The nanobody in this series covers a surface made mostly of loops, with a few helix and strand residues, on a RadC-like JAB domain-containing protein from Bacteroidota. Every complex described here is a computed model, and every binding outcome is a prediction drawn from it.

Target sequence: MEKQNMLQCAEIQLTYRPVIKAQHRPKIETGRQAYELLLSSWDEGNIELIEQFKPMLLNRSNKVLGIYTVSTGRMAGCFVDVKLVFASALLSCAHHVILAHNHPSGNLRPSELDLSMTRRIKEAGRVLDIQVLDHIIVTPDGYYSFADEGIL

Starting nanobody: EVQLVESGGGVVQPGGSLRLSCAASGFTLSDYGMHWVRQAPGKGPEWVSSIGRSGFPKLYADSVKGRFTISRDNSKNTLYLQMNSLRPEDTALYYCARTPPGGILGRRLGRKYDYSSQGTLVTVSS

This is the structural model for those sequences.
């Protein structure tokens, strides 16, 4: 076989490049704290227009490593690719995840899709040793926390 | 002292119904998420159903969805599980359990439940 044909395959490297020094990372201990950080980083122009799903990635001490937008939907929910949730968690070296999405309508009640999606993500996290600590539904005027409700 | 005392188990034929009760004392039931868990002979615990502290949502394992209904009566501080269309595979020890307080912080401590009842046996057989 020619050497050049063998060199045409993809070469994959994994890197993690933190943006904020460890001592400046926000620490999350409550659903309220998670909500406030999510809200402050959420695009005001679409929080009431488009549904987005954003895992918050945390280290073992619950300091925030980052927030990643996995999906952007229209109106009646958004598709969530579970692979992208955990790709972001693994690449950031997260041990914990707080799931979040907005409801453009302002309704804080979880849908059946929200409930089933959360269950799927929790099971995948169990296999990968990445704990889902909460799922936060975000609106400009308030939030719903699965953990606070005792259903996570 | 926190206590959970269940009742309503027994023997029933396939297709039958039972209603389990779980009386709570030492805490207000509506301040917590509450759960039903079952353990079949020779198997590990299996989550069955949950109800949020506000009364919403009500969640069910796929194996019982459509047949079981979780509810509570806050005035009696009691949790219920209505089990309809029972099948032999529903045979198990059923117990109720409470979510630890503290939201995210409680989840970090690693416990699924902080208190549970001893369990009541449900047997579904011909």
């Amino acid at each position: 076989m020619e050497k050049q044909n063998m060199l045409q395959c993809a070469e994959i490297q994994l890197t993690y490049r933190p943006v904020i020094k460890a001592q400046h990372r926000p620490k999350i201990e409550t659903g309220r704290q998670a909500y406030e950080l999510l809200l402050s980083s959420w695009d005001e122009g679409n929080i009431e227009l488009i549904e987005q799903f954003k895992p918050m990635l945390l280290n073992r001490s619950n300091k925030v490593l980052g927030i990643y937008t996995v999906s952007t939907g229209r109106m009646a929910g958004c598709f969530v690719d579970v692979k992208l949730v955990f790709a972001s968690a693994l690449l950031s070296c997260a041990h914990h995840v707080i799931l979040a999405h907005n409801h453009p309508s302002g309704n804080l009640r979880p849908s059946e899709l929200d409930l089933s999606m959360t269950r799927r993500i929790k099971e995948a996290g169990r296999v990968l040793d990445i704990q889902v600590l909460d799922h936060i539904i975000v609106t400009p005027d308030g939030y719903y926390s699965f953990a606070d409700e005792g259903i996570l | 002292e926190v206590q959970l005392v269940e009742s309503g188990g027994g023997v029933v034929q396939p297709g039958g119904s039972l209603r389990l009760s779980c009386a709570a004392s030492g805490f207000t039931l509506s301040d917590y998420g509450m759960h039903w868990v079952r353990q079949a002979p020779g198997k590990g615990p299996e989550w069955v159903s949950s109800i949020g502290r506000s009364g919403f949502p009500k969640l069910y394992a796929d194996s019982v969805k459509g047949r079981f209904t979780i509810s509570r009566d806050n005035s009696k501080n009691t949790l219920y599980l209505q089990m309809n269309s029972l099948r032999p595979e529903d045979t198990a020890l059923y117990y109720c359990a409470r979510t630890p307080p503290g939201g995210i912080l409680g989840r970090r401590l690693g416990r699924k439940y902080d208190y549970s009842s001893q369990g009541t046996l449900v047997t579904v057989s011909s």

Residues are numbered sequentially along each chain, not by an antibody scheme. Each candidate is built from and compared with the working design, the best so far.

## Candidate 1: position 53

Problem: Binder Arg53 lies in CDR2, the second binding loop. What does changing Arg53 to Tyr do?

Solution: Predicted affinity falls sharply. Arginine rests against target Asp148 and Glu149 and hydrogen-bonds to their backbone, whereas the tyrosine variant cannot be placed reliably. A rigid ring may fit poorly against this acidic spot.

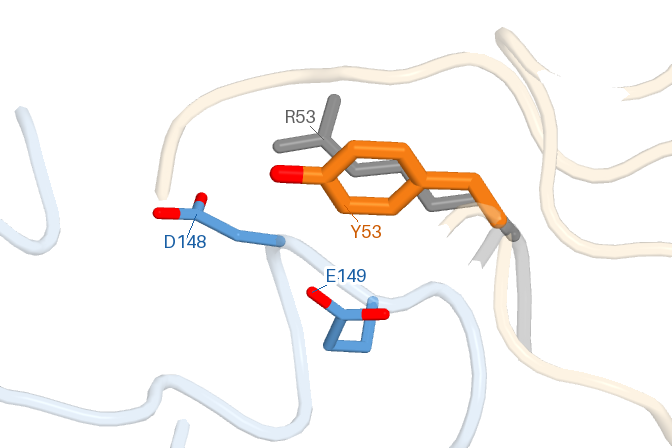
Arg53 to Tyr beside target Asp148 and Glu149, with the old side chain gray, the new one orange and target residues blue. These views use one predicted model apiece and draw its polar contacts as dashes; the text follows the consensus of the predictions, so the two can differ.

## Candidate 2: positions 57, 104 and 105

Problem: What follows from Pro57 to Phe in CDR2, with Ile104 to Tyr and Leu105 to Tyr in CDR3?

Solution: Predicted affinity decreases greatly. Tyr105 spreads over target Thr30, Leu133 and Asp134, previously covered by binder Ile104, while Tyr104 meets target Glu29 and Phe57 leaves target Leu115. The binder shifts, and its Arg107 loses target Gln131 and Leu152. The new contacts apparently cannot repay that rearrangement.

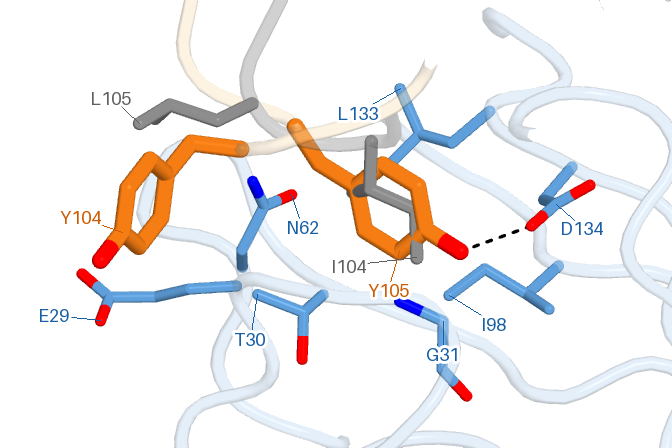
Leu105 to Tyr and Ile104 to Tyr near target Glu29, Thr30, Leu133 and Asp134.

## Candidate 3: position 33

Problem: How does Gly33 to Arg, in CDR1, fare?

Solution: It brings a large fall in predicted affinity. Glycine only grazes target Glu149 and Gly150, and arginine leaves the binding arrangement uncertain. Despite the nearby negative charge, there is probably no room for a long side chain.

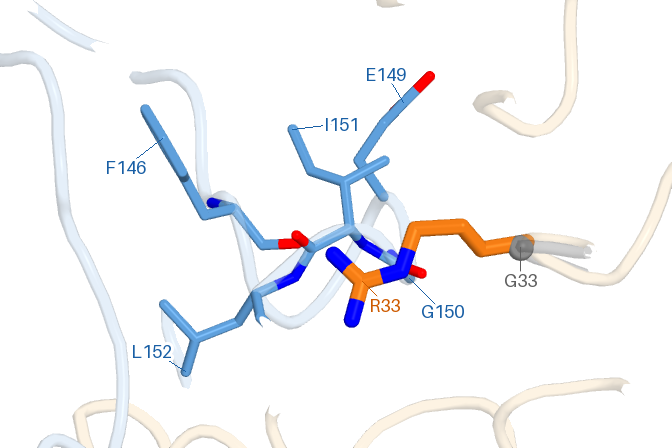
Gly33 to Arg, laid onto the earlier design's pose, near target Glu149, Gly150 and Ile151.

## Candidate 4: position 107

Problem: What is the effect of Arg107 to Val in CDR3?

Solution: Predicted affinity rises, and Val107 enters the working design. Arginine holds a positive charge near target Lys122. Valine removes it, keeps the backbone hydrogen bond to target Gln131 and touches Leu133 as well as Leu152. Less repulsion and better hydrophobic contact plausibly both help. Elsewhere, binder Arg53 gains a salt bridge to target Glu149.

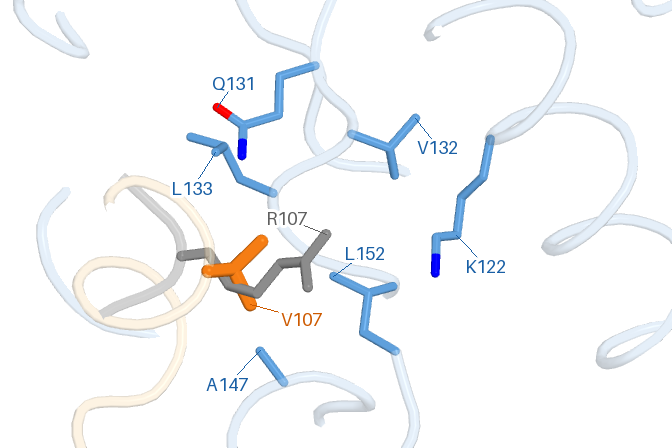
Arg107 to Val among target Lys122, Gln131, Leu133 and Leu152.

## Candidate 5: positions 52, 104 and 108

Problem: Gly52 to Leu, Ile104 to Val and Arg108 to Tyr come together. What happens?

Solution: Predicted affinity falls steeply, and no dependable pose emerges. Beforehand, Gly52 brushes target Glu149 and Ile151, Ile104 covers target Thr30, Leu133 and Asp134, and Arg108 hydrogen-bonds to the backbone of target Arg60. Leucine may crowd the space glycine leaves, but no single change can be blamed.

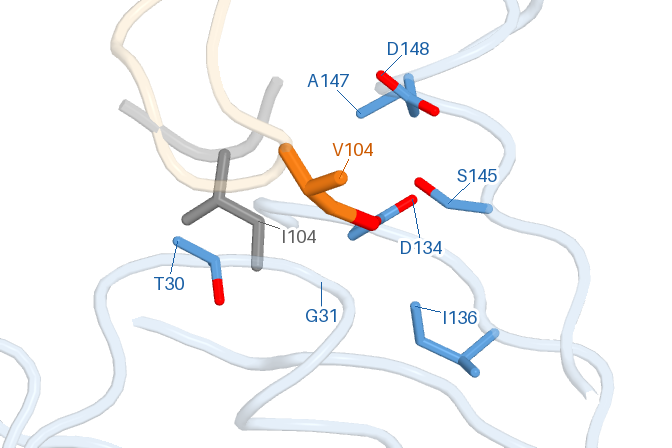
Ile104 to Val near target Thr30, Asp134 and Ala147.

## Candidate 6: position 57

Problem: What does Pro57 to Val do on its own?

Solution: Predicted affinity increases, so Val57 is carried forward. Both residues lie against the hydrophobic patch of target Pro110, Leu115 and Ile151, and binder Phe56 even loses contacts. The contacts therefore do not explain the gain, although release from proline's backbone constraint might.

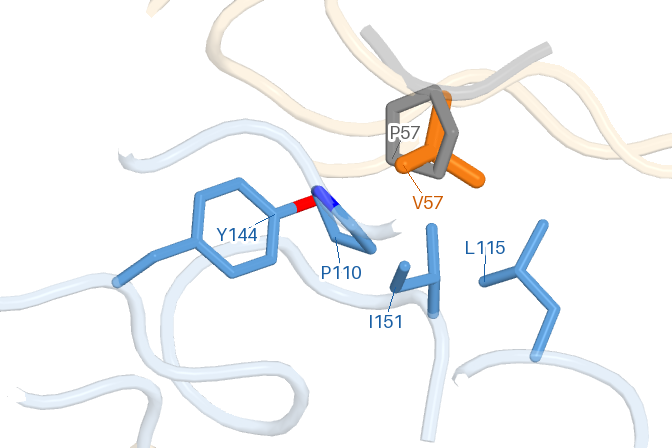
Pro57 to Val beside target Pro110, Leu115, Tyr144 and Ile151.

## Candidate 7: position 107

Problem: How does Val107 to Ser compare with the working design?

Solution: Predicted affinity decreases. Serine keeps the bond to target Gln131 and adds one to the backbone of Leu133, but no longer reaches Leu152. Covering the two target leucines seems worth more than an extra hydrogen bond, which must compete with water.

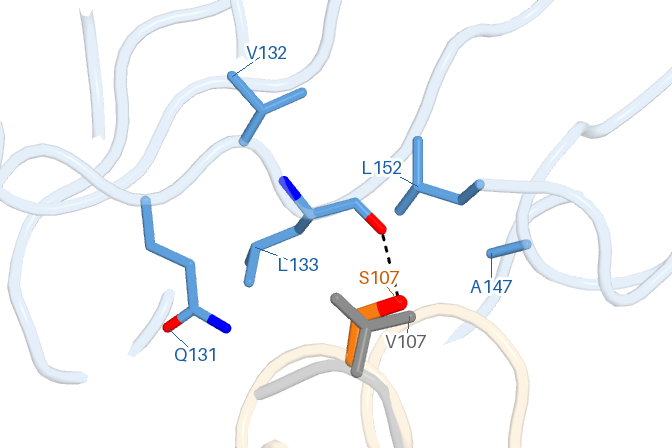
Val107 to Ser beside target Gln131, Leu133 and Leu152.

## Candidate 8: positions 56, 104 and 105

Problem: What results from Phe56 to Asp, Ile104 to Gln and Leu105 to Trp?

Solution: Predicted affinity falls. Asp56 trades the ring's packing against target Arg109 and Tyr144 for a backbone hydrogen bond to Arg109. In a shifted pose, Trp105 takes over the patch Ile104 held, and Gln104 moves to target Ala147 and Gly150 through Leu152. Binder Val107 loses its bond to target Gln131. As in candidate 2, the rearrangement may be the cost.

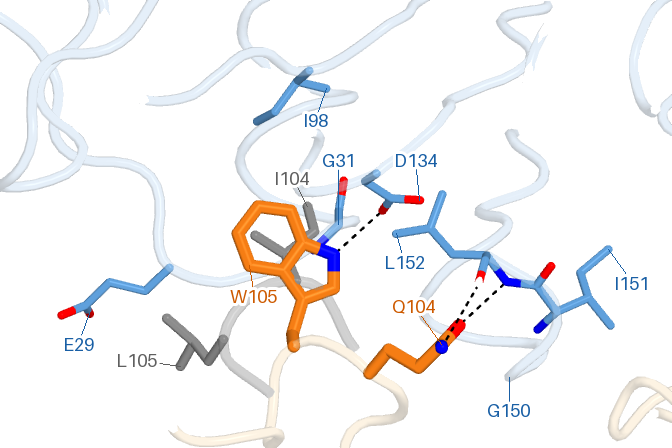
Ile104 to Gln and Leu105 to Trp, with the old binder laid onto the new pose, near target Glu29, Asp134 and Leu152.

## Candidate 9: positions 56, 106 and 108

Problem: What results from Phe56 to Trp, Gly106 to Ala and Arg108 to Gln?

Solution: Predicted affinity rises, and all three join the working design. The broader ring of Trp56 keeps target Arg109 and Tyr144 and adds Leu108. Binder Gln108 stays against target His96 and Leu133, hydrogen-bonding to Asn62 in place of the Arg60 backbone. Ala106 makes no lasting contact. Wider packing or less positive charge near target Arg60 could contribute, but the effects cannot be separated.

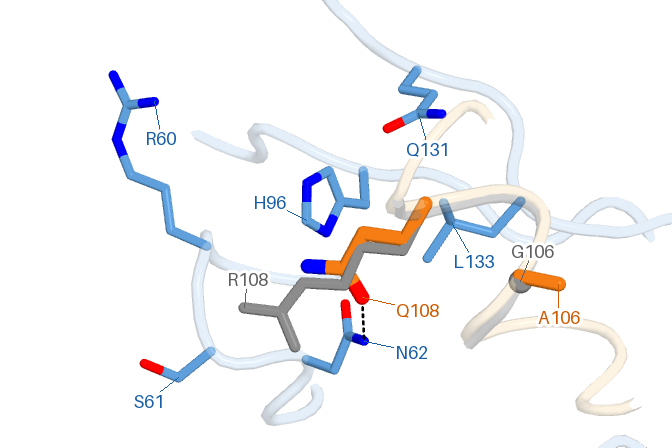
Arg108 to Gln and Gly106 to Ala, with target Arg60, Asn62, His96 and Leu133.

## Candidate 10: position 54

Problem: How does Ser54 to Ile, in CDR2, fare?

Solution: Predicted affinity holds about level, and Ser54 stays. Isoleucine loses the side-chain hydrogen bond to target Glu149, keeps the backbone one and leans on Tyr144 and Glu149. Packing may offset the lost bond.

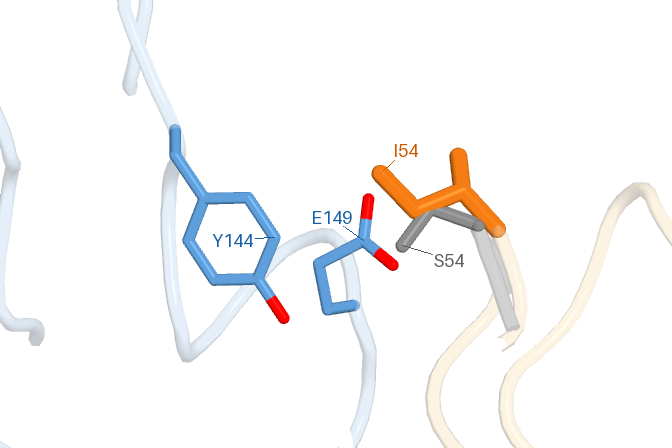
Ser54 to Ile beside target Tyr144 and Glu149.

## Candidate 11: positions 58, 101 and 108

Problem: What do Lys58 to Met, Pro101 to Gly and Gln108 to Pro do together?

Solution: The result is a decrease in predicted affinity. Proline retains target Leu133 but loses His96 and the hydrogen bond to Asn62, which may account for it. Binder positions 58 and 101 have no persistent target contact before or after, though they could affect loop shape.

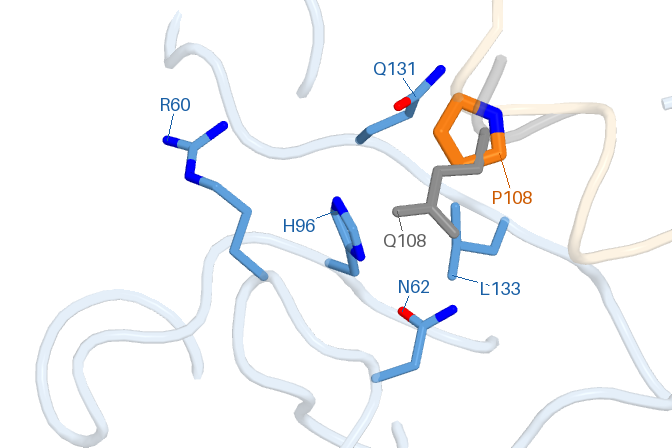
Gln108 to Pro near target Asn62, His96 and Leu133.

## Candidate 12: positions 57, 107 and 108

Problem: What is the effect of Val57 to Thr, Val107 to Asn and Gln108 to Arg?

Solution: Predicted affinity falls. Thr57 hydrogen-bonds to target Tyr144 but loses Pro110. Asn107, like serine earlier, bonds to the backbone of target Leu133 but loses Leu152. Arg108 returns to target Arg60, leaving Asn62 and Leu133. Added hydrogen bonds again appear a poor exchange for nonpolar packing.

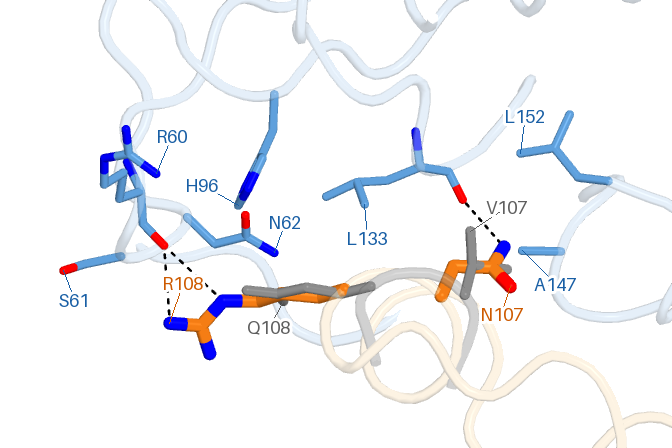
Gln108 to Arg and Val107 to Asn near target Arg60, Asn62, Leu133 and Leu152.

## Candidate 13: positions 51, 53 and 54

Problem: CDR2 receives Ile51 to Val, Arg53 to Leu and Ser54 to Asp. What happens?

Solution: Predicted affinity is essentially unchanged, and the working design stands. Leu53 gives up the salt bridge to target Glu149 but keeps packing and a backbone bond there. Asp54 leaves that glutamate to pair with target Arg109, so one salt bridge may replace another. Binder position 51 remains peripheral.

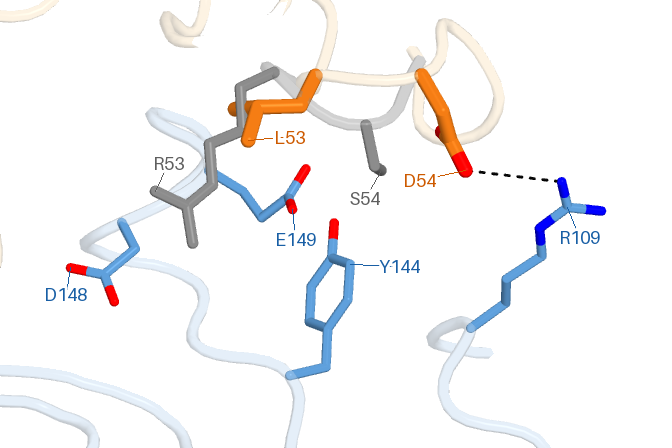
Arg53 to Leu and Ser54 to Asp with target Arg109, Tyr144, Asp148 and Glu149.

## Candidate 14: positions 59, 102 and 105

Problem: What follows from Leu59 to Ile, Gly102 to Arg and Leu105 to Ile?

Solution: Predicted affinity hardly moves, and none is kept. Ile59 still meets target Ile151 and Ile105 still meets target Glu29, as might be expected of such similar side chains. Arg102, like the glycine, only skims the target.

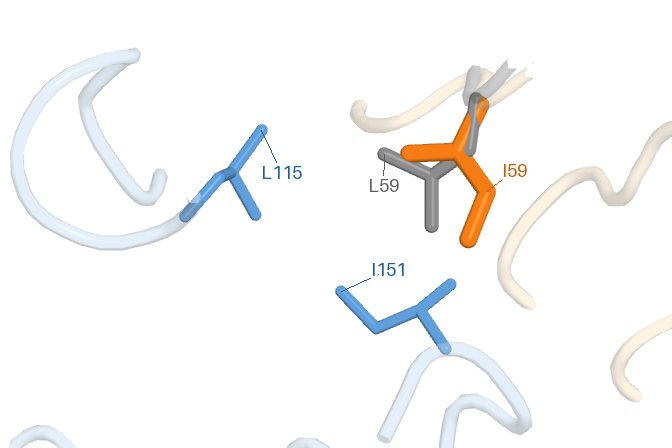
Leu59 to Ile beside target Leu115 and Ile151.

## Candidate 15: position 57

Problem: What does Val57 to Phe do?

Solution: Predicted affinity decreases. The ring leaves target Pro110 and reaches Phe146, Glu149 and Leu152, while binder Arg53 loses its salt bridge and binder Thr99 loses target Gly150. The extra bulk probably unsettles these neighbouring contacts.

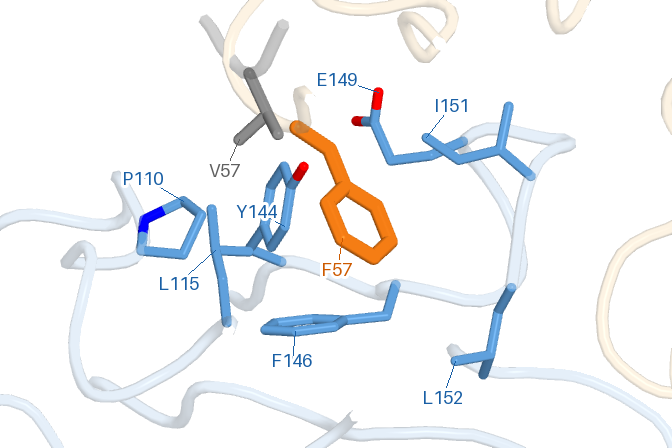
Val57 to Phe among target Pro110, Leu115, Phe146, Glu149 and Ile151.

## What the predictions favor

The best design is candidate 9, whose predicted affinity is far above that of the start. It carries Phe56 to Trp, Pro57 to Val, Gly106 to Ala, Arg107 to Val and Arg108 to Gln, and its interface is modelled with confidence.

Final nanobody: EVQLVESGGGVVQPGGSLRLSCAASGFTLSDYGMHWVRQAPGKGPEWVSSIGRSGWVKLYADSVKGRFTISRDNSKNTLYLQMNSLRPEDTALYYCARTPPGGILAVQLGRKYDYSSQGTLVTVSS

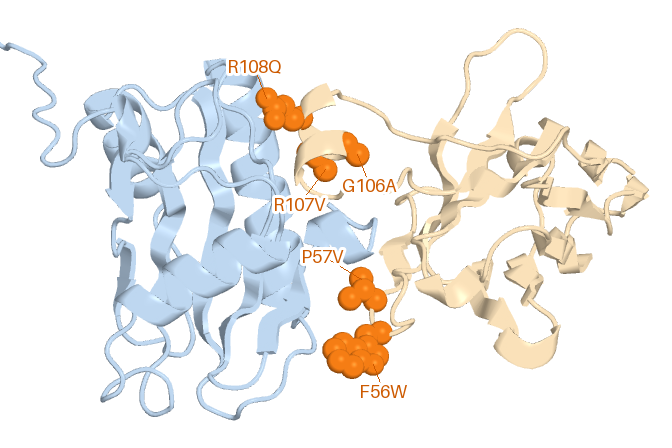
The final complex, with the target pale blue, the binder pale orange and side chains that differ from the start as orange spheres.

The predictions most clearly favor compact hydrophobic side chains at two binder positions: Val57 against target Pro110, Leu115 and Ile151, and Val107 against target Leu133 and Leu152. They also favor a broad aromatic at binder position 56 and a neutral hydrogen-bonding residue at 108, though only as a set with Ala106. Binder positions 53 and 54 engage target Glu149 and tolerate some substitution, while binder Ile104 covers target Thr30, Leu133 and Asp134.

On the binder, the predictions disfavor arginine at 33, tyrosine at 53, phenylalanine at 57 and positive or polar residues at 107. Combinations that replace Ile104 and put a large aromatic at 105 shift the pose and lower predicted affinity. Extra hydrogen bonds appear not to pay when they cost the hydrophobic packing already in place.